# Fitting a minibinder to a Kribbella DUF222 protein

The binder covers a mostly helical surface of its target, a DUF222 domain-containing protein from Kribbella. Leucines and aromatic side chains form greasy patches there, interspersed with arginines and acidic residues.

The target sequence is: MEFERFTREYAVARTELESGRLTDVGEIKAQLQELAAQLETATDREVAAGLIARLAAPENSEQSPELKSALRVLDEADFTSGTPEQRLAALAAARRQIWAIADRAGADSGAIRGLTRGLERSEELLTDDPWNNPSPSGA

The starting binder, 66 residues with two helices, is: MSPEALELLSVYLLAMRILAHYLANAPPGSEDAQEAERMQDAFERIFNPKLEKLKEKARREAARRS

In silico complex, binder last:
């Protein structure tokens, strides 16, 4: 319950930050910290604290051009609007582009492919049969 | 997919994206990289049961015939 609430508020804050609508980062971090303090386990509190600390984009400028390109593709994948079908298409396109970049990235290939973890999971969920009908056998 | 489930999925993807940025910026095998990966793992473990509850709610709501 408490982690659901924390996660929802965190996502709202991140969305506002990315859209440029976030007016008071300090106030929002304080609100998130209050929610994080209500979490039951030390692990949950540590994860929440880590997410709060990482609310803004990292400032490390030592990324390879391939990694920067892949992160840009990941960031531009907008699944917050549109039909489930439109969202699925946007996620799949981003995944394919990132994997194409990884194919050319040498030592960074593994790290770049790892960026699609959330996309792949989201694609599975958007095509999941239990939302619409009973699952087909053998799936 | 229900609007609630789509909202939860949006939250999941945003959190995973943020952690992916920190993974990508940390030296491979570093403490920062390991911590970001652990947070992704922990976040998924918390996210999955919540999603299943929303699937269950959607099934019950359909059966109720509102």
């Amino acid at each position: 319950m408490e982690f659901e609430r924390f996660t929802r508020e965190y996502a709202v804050a991140r969305t506002e930050l990315e859209s440029g609508r976030l007016t008071d980062v300090g106030e929002i971090k304080a609100q998130l910290q209050e929610l994080a303090a209500q979490l039951e386990t030390a692990t949950d509190r540590e994860v929440a604290a880590g997410l709060i600390a990482r609310l803004a984009a990292p400032e490390n400028s030592e990324q390879s051009p391939e990694l920067k390109s892949a992160l840009r593709v990941l960031d531009e994948a907008d699944f917050t609007s549109g039909t489930p079908e439109q969202r699925l298409a946007a996620l799949a396109a981003a995944r394919r582009q990132i994997w194409a970049i990884a194919d050319r990235a040498g030592a960074d290939s593994g790290a770049i492919r790892g960026l699609t973890r959330g996309l792949e999971r989201s694609e599975e969920l958007l095509t999941d049969d239990p939302w619409n009908n009973p699952s087909p056998s053998g799936a | 997919m229900s609007p609630e489930a789509l909202e939860l999925l949006s939250v999941y993807l945003l959190a995973m994206r943020i952690l992916a940025h920190y993974l990508a910026n940390a030296p491979p095998g570093s403490e920062d990289a390991q911590e970001a990966e652990r947070m992704q793992d922990a976040f998924e473990r918390i996210f999955n049961p919540k999603l299943e509850k929303l699937k269950e709610k959607a099934r019950r709501e359909a059966a109720r015939r509102s």

Structures and outcomes alike come from computer prediction, with nothing measured in a lab. Every mutation is in the binder, and each candidate is built on and compared with the best design so far.

## Aspartate in place of Glu7, serine in place of Tyr22

In the first helix, Glu7 grazes target Arg8 and Tyr22 rests against target Arg54. What are aspartate and serine, respectively, likely to do to binding?

Likely nothing. Asp7 forms a salt bridge with target Arg8, while Ser22 hardly reaches target Arg54. The effects may cancel, or both may be small. Neither mutation is kept.

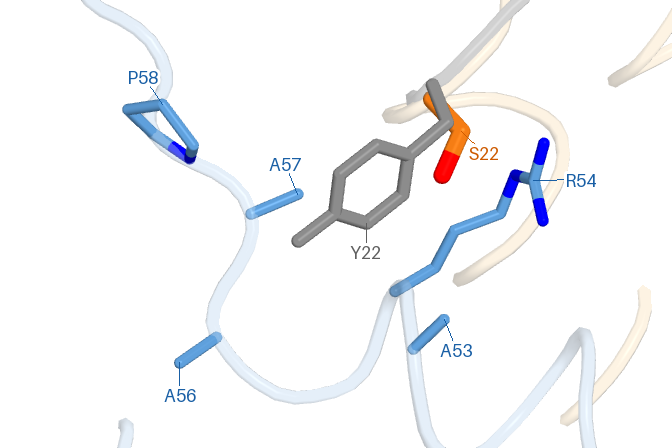
Serine (orange) in place of Tyr22 (gray) is shown with target Arg54, Ala57 and Pro58 (blue). The close-ups each come from a single predicted structure, whose polar contacts are dashed; the text goes by what most predictions agree on, which may be fewer bonds.

## Alanine in place of Lys50

Lys50, in the second helix, makes a salt bridge with target Glu4. Would alanine here make the binder worse or better?

Neither, by prediction. Ala50 has no lasting target contact, suggesting that the charge pair is dispensable. Lysine stays.

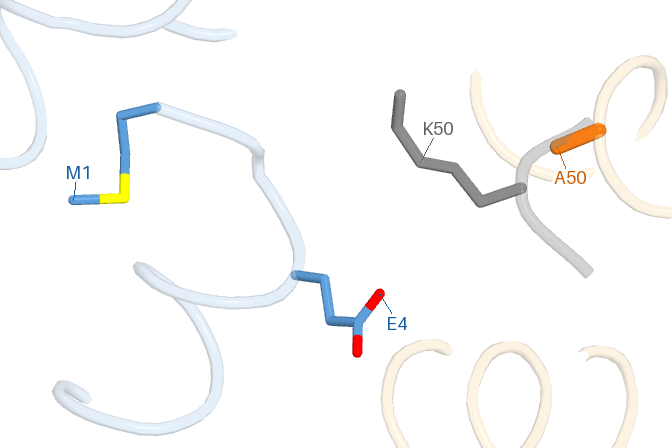
Alanine in place of Lys50 appears with target Met1 and Glu4.

## Threonine in place of Leu9

Leu9, in the first helix, lies against target Ser122 and Leu126. Would threonine leave binding any different?

No, essentially no different in the model. The shorter side chain keeps only the contact with target Ser122, a loss that seems affordable. The mutation is set aside.

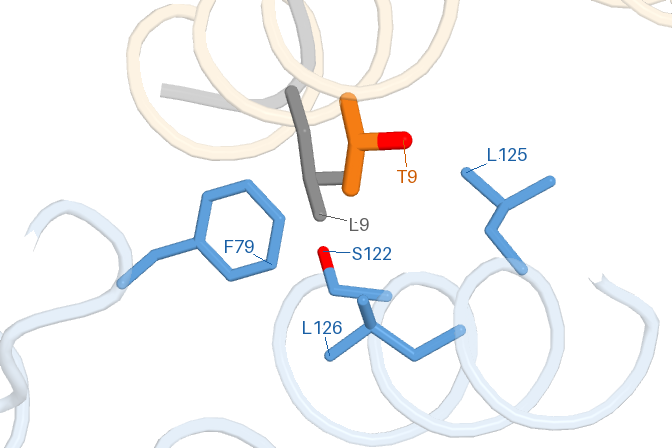
Threonine in place of Leu9 is drawn with target Ser122 and Leu126.

## Valine in place of Ala5, asparagine in place of Lys50

Ala5, in the first helix, touches target Trp131, and Lys50 pairs with target Glu4. Is it true that valine and asparagine at these respective positions weaken binding?

Yes, predicted binding is weaker, and both are dropped. Val5 still meets target Trp131, Asn50 only brushes target Met1, and the binder's own Met1 leaves target Leu125. Since alanine gives up the same salt bridge harmlessly, crowding by valine is plausible, but neither mutation is tested alone.

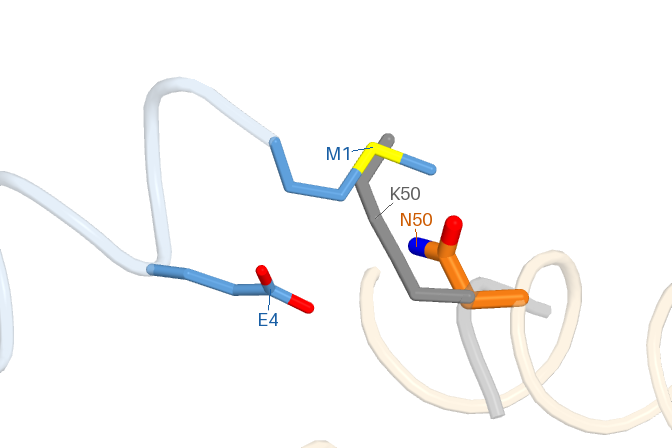
Asparagine in place of Lys50 is shown with target Met1 and Glu4.

## Leucine in place of Met39

From the second helix, Met39 reaches target Val47, Gly50 and Arg54. Is leucine likely to reinforce the interaction?

No, it likely leaves it as is. Leu39 keeps the first two contacts, so another nonpolar side chain apparently serves. The starting design remains the best so far.

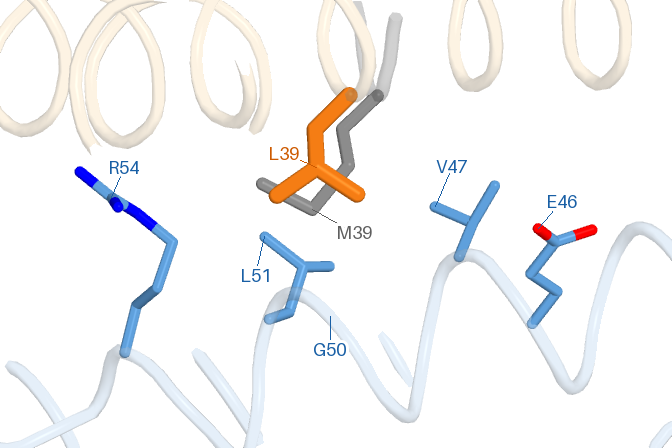
Leucine in place of Met39 appears with target Val47, Gly50 and Arg54.

## Phenylalanine in place of Leu13

Leu13, in the first helix, nestles among target Phe79, Leu91, Gly118 and Leu119. What is phenylalanine likely to do to binding?

Likely nothing. The ring holds those contacts and adds target Leu74. This pocket seems to accept extra bulk without rewarding it, and leucine stays.

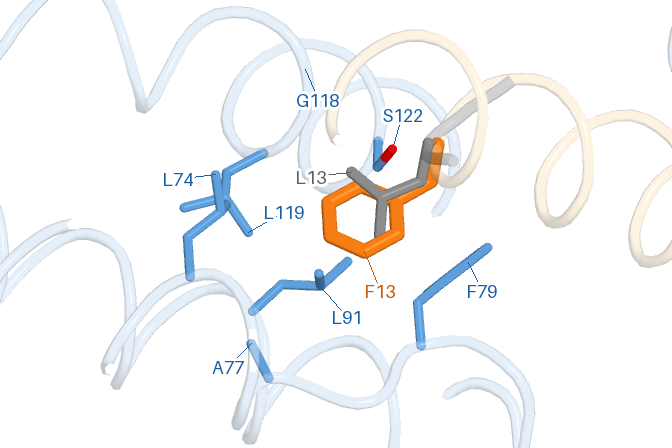
Phenylalanine in place of Leu13 is drawn with target Leu74, Phe79, Leu91 and Leu119.

## Tyrosine in place of Gln40, valine in place of Phe43

In the second helix, Gln40 hydrogen-bonds to target Arg117 and Phe43 leans on target Phe3. Would tyrosine and valine, respectively, make binding worse or better?

Better, by prediction, and both are carried forward. Tyr40 lies against target Arg117, whose salt bridge with binder Asp41 gives way to one with binder Glu37. Val43 just grazes target Val47. An aromatic ring can suit arginine's flat charged group, and a smaller residue at 43 may let the helices settle, but the contributions cannot be separated.

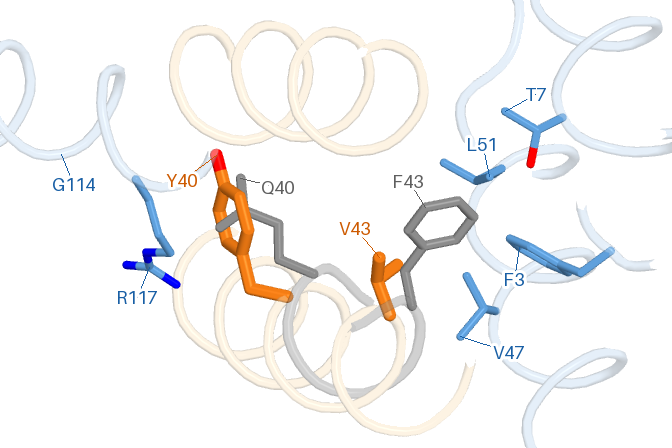
Tyrosine in place of Gln40 and valine in place of Phe43 appear with target Phe3, Val47 and Arg117.

## Tryptophan in place of His21

His21, in the first helix, touches target Leu71 and hydrogen-bonds to target Arg14 and Asp75. Would tryptophan make the design bind any differently?

No, predicted binding is essentially unchanged. Trp21 rests on target Arg14 and Leu71 without either hydrogen bond, its broader ring perhaps making up the difference. Histidine is retained.

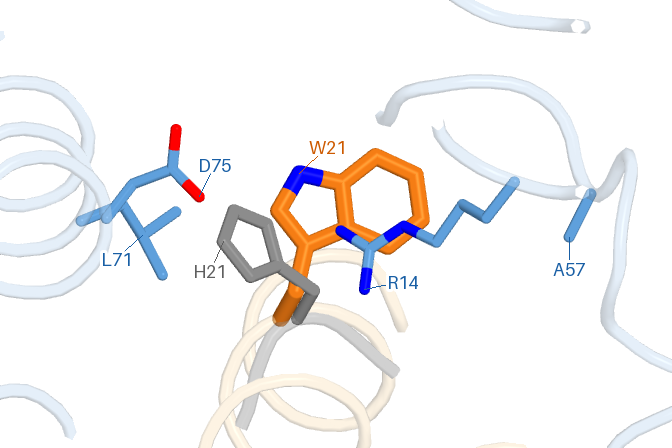
Tryptophan in place of His21 is shown with target Arg14, Leu71 and Asp75.

## Glutamate in place of His21

His21 thus still links target Arg14 and Asp75. A colleague expects glutamate here to change binding; does it, and if so, which way?

Yes, predicted binding is far weaker, and the mutation is dropped. Glu21 forms a salt bridge with target Arg14 but loses target Asp75, and binder Leu9 and Leu13 shed some packing. Because tryptophan manages without the hydrogen bonds, the likelier problem is a negative charge near that aspartate.

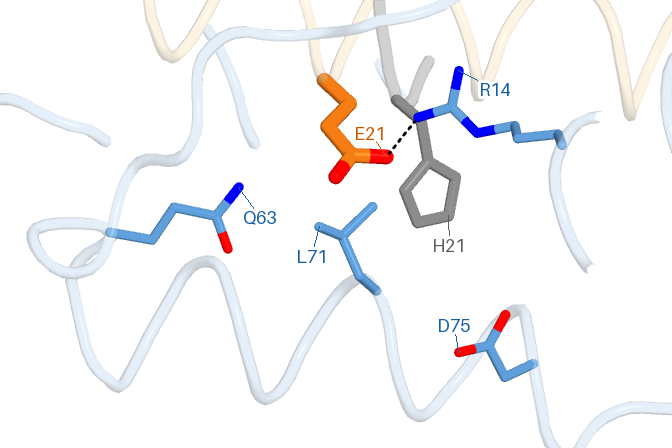
Glutamate in place of His21 is drawn with target Arg14, Leu71 and Asp75.

## Lysine in place of Arg17

Arg17, in the first helix, touches target Phe79 and hydrogen-bonds to the backbone of target Leu74, Asp75 and Ala77. Is lysine likely to reinforce the interaction?

Yes, likely so, and it joins the best design so far. Lys17 simply lies against target Leu74, with none of those hydrogen bonds. The contacts do not explain the gain.

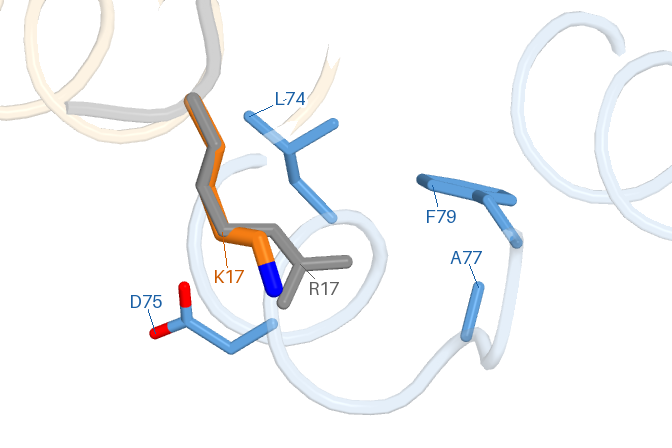
Lysine in place of Arg17 appears with target Leu74, Asp75, Ala77 and Phe79.

## Tyrosine in place of Ser10

Ser10, in the first helix, meets target Thr80 and hydrogen-bonds to target Arg87. What is tyrosine likely to do to binding?

Likely nothing. Tyr10 sits against target Phe79 and Thr80, apparently an even trade of a hydrogen bond for packing. Serine stays.

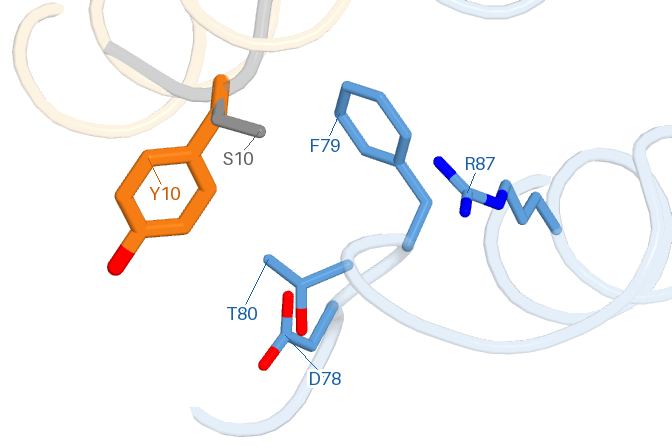
Tyrosine in place of Ser10 is shown with target Phe79, Thr80 and Arg87.

## Tryptophan in place of Tyr22, lysine in place of Asn25

Tyr22 now contacts target Tyr10, Leu51 and Arg54, while nearby Asn25 hydrogen-bonds to the target's loop backbone at Pro58 and Asn60. Would tryptophan and lysine, respectively, make binding worse or better?

Neither, in the model. Trp22 covers target Gly50, Leu51 and Arg54, while binder Met39 loses the first two, so packing may merely change hands. Lys25 touches target Glu59 and makes a backbone hydrogen bond with target Asn60. Neither mutation is kept.

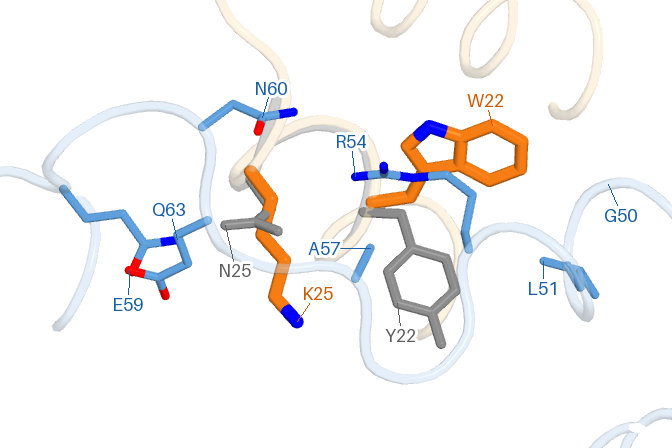
Tryptophan in place of Tyr22 and lysine in place of Asn25 appear with target Leu51, Arg54, Glu59 and Asn60.

## Phenylalanine in place of Leu51

The binder's Leu51, in the second helix, rests on target Leu125. Would phenylalanine leave binding any different?

Yes, it is predicted to be stronger, and the mutation is carried forward. Phe51 touches the same leucine, perhaps covering it more fully. The gain comes despite lost salt bridges from binder Glu44 and Lys50 to target Arg121 and Glu2.

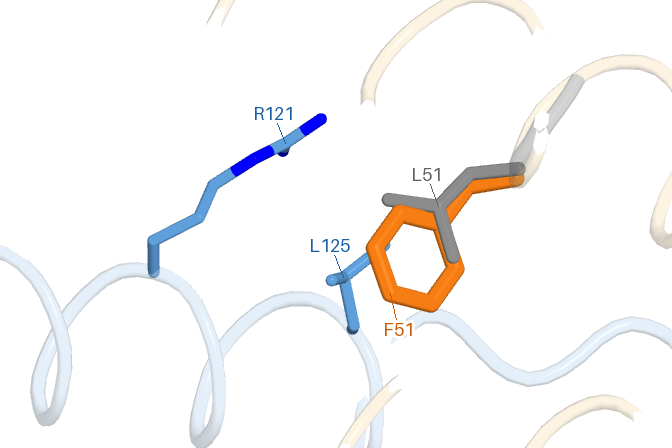
Phenylalanine in place of binder Leu51 is drawn with target Arg121 and Leu125.

## Asparagine in place of Leu14

Leu14, in the first helix, fits against target Thr7 and Ala11. If a colleague expects asparagine to bind comparably, does the model agree?

No, predicted binding is weaker, so leucine stays. Asn14 scarcely reaches target Thr7, and binder Ile18 loses target Ala11 and Arg14. A polar amide probably cannot replace leucine's nonpolar fit along this target helix.

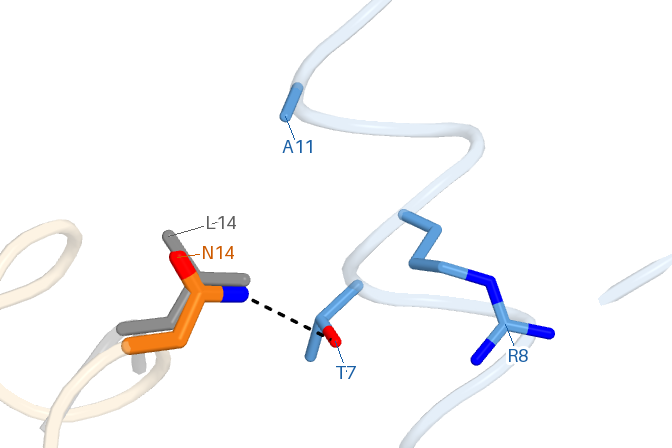
Asparagine in place of Leu14 is shown with target Thr7, Arg8 and Ala11.

## Aspartate in place of Leu6, isoleucine in place of Ala42

Leu6, in the first helix, lies on target Pro84 and Arg87, while Ala42, in the second, skims target Thr43 and Val47. Are aspartate and isoleucine, respectively, likely to reinforce the interaction?

No, they likely undermine it, and both are dropped. Asp6 trades its packing for a salt bridge with target Arg87, and Ile42 meets target Glu46 and Val47. Lost nonpolar contact at 6, added bulk at 42, or both could be responsible.

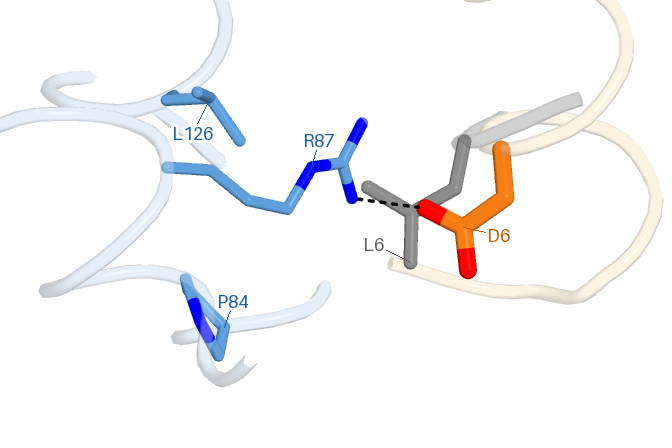
Aspartate in place of Leu6 appears with target Pro84 and Arg87.

## Aspartate in place of Ser10

In the best design so far, Ser10 has only faint contact with target Thr80 and Arg87. What is aspartate likely to do to binding?

Likely nothing. Asp10 touches the threonine and forms a salt bridge with the arginine, which may only repay the cost of shedding water. Serine is retained.

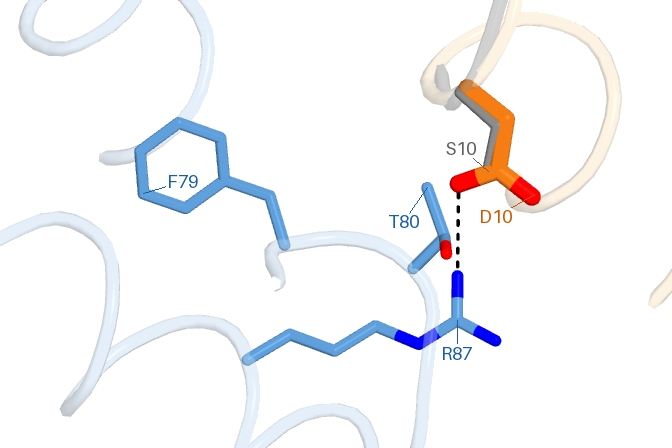
Aspartate in place of Ser10 is drawn with target Thr80 and Arg87.

## Glutamate in place of both Tyr22 and Ile46

Tyr22 leans on target Arg54, and Ile46, in the second helix, sits among target Phe3, Thr43, Asp44 and Val47. Would glutamate at both positions make binding worse or better?

Far worse, by prediction, and neither is kept. Glu22 forms a salt bridge with target Arg54, but Glu46 loses its packing and brings a like charge near target Asp44. Given the earlier tolerance at 22, position 46 is the likelier cause, though it is not tested alone.

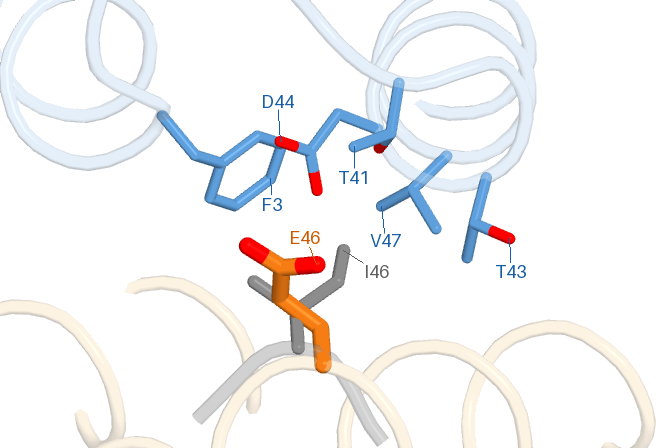
Glutamate in place of Ile46 is shown with target Phe3, Thr43, Asp44 and Val47.

## Valine in place of Ala36

Ala36, in the second helix, has no consistent contact with the target. Would valine make the design bind any differently?

Yes, more strongly in the model, and it is carried forward. Val36 reaches target Arg54, probably because its extra methyl groups span a gap that alanine leaves open.

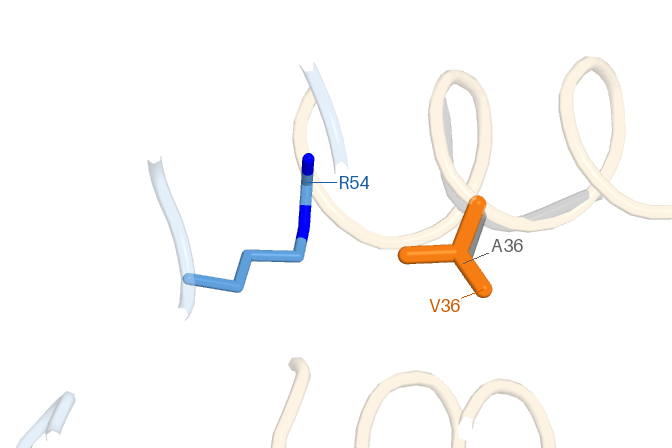
Valine in place of Ala36 appears with target Arg54.

## Aspartate in place of Tyr22

Tyr22 now hydrogen-bonds to target Tyr10 and Arg14 and lies against target Leu51 and Arg54. Is it true, as a colleague might think, that aspartate binds more poorly?

No, predicted binding is comparable. Asp22 still touches target Arg54 and gains a salt bridge with target Arg14, which may offset the missing ring. Tyrosine stays.

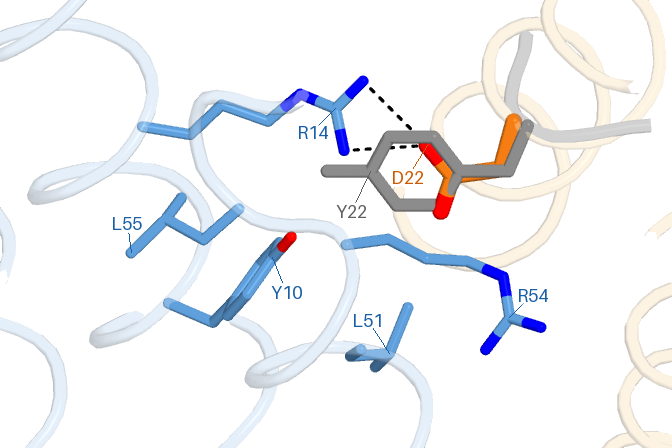
Aspartate in place of Tyr22 is drawn with target Tyr10, Arg14, Leu51 and Arg54.

## The best design overall

The best design has lysine in place of Arg17, valine in place of Ala36, tyrosine in place of Gln40, valine in place of Phe43 and phenylalanine in place of Leu51. It is predicted to bind far better than the start, with a confidently modelled interface.

Its sequence is: MSPEALELLSVYLLAMKILAHYLANAPPGSEDAQEVERMYDAVERIFNPKFEKLKEKARREAARRS

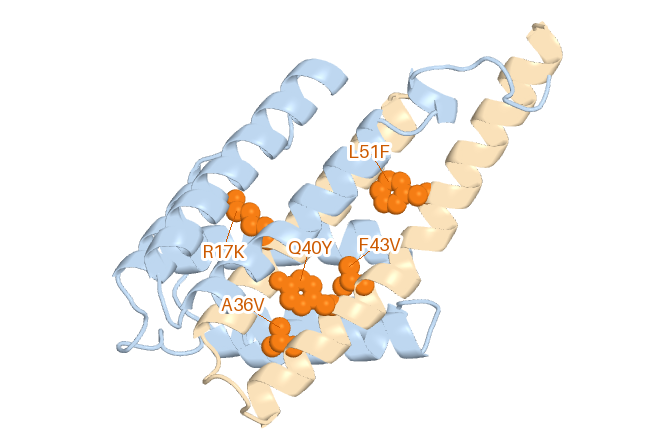
The whole final complex is shown with the target pale blue, the binder pale orange and side chains that differ from the start as orange spheres.

## What does this target want from a binder?

The predictions favor nonpolar contact along both helices. On the first, Leu6 covers target Pro84, Leu13 fills the pocket by target Phe79 and Leu91, and Leu14 meets target Thr7 and Ala11. On the second, Ile46 sits by target Phe3 and Val47.

They also favor valine at 36 against target Arg54, phenylalanine at 51 against target Leu125, and lysine over arginine at 17. Tyrosine at 40, against target Arg117, and valine at 43 are supported only as a pair. Position 21 accepts a histidine or tryptophan ring, while 10 and 22 tolerate varied side chains.

The predictions argue against glutamate at 21, near target Asp75, and polar asparagine at 14. Acids at 6 and 46 are suspect too, on the evidence of paired mutations. Although the target offers many arginines, no candidate that introduces an acid to pair with one improves predicted binding, so nonpolar packing is better kept than traded for a salt bridge.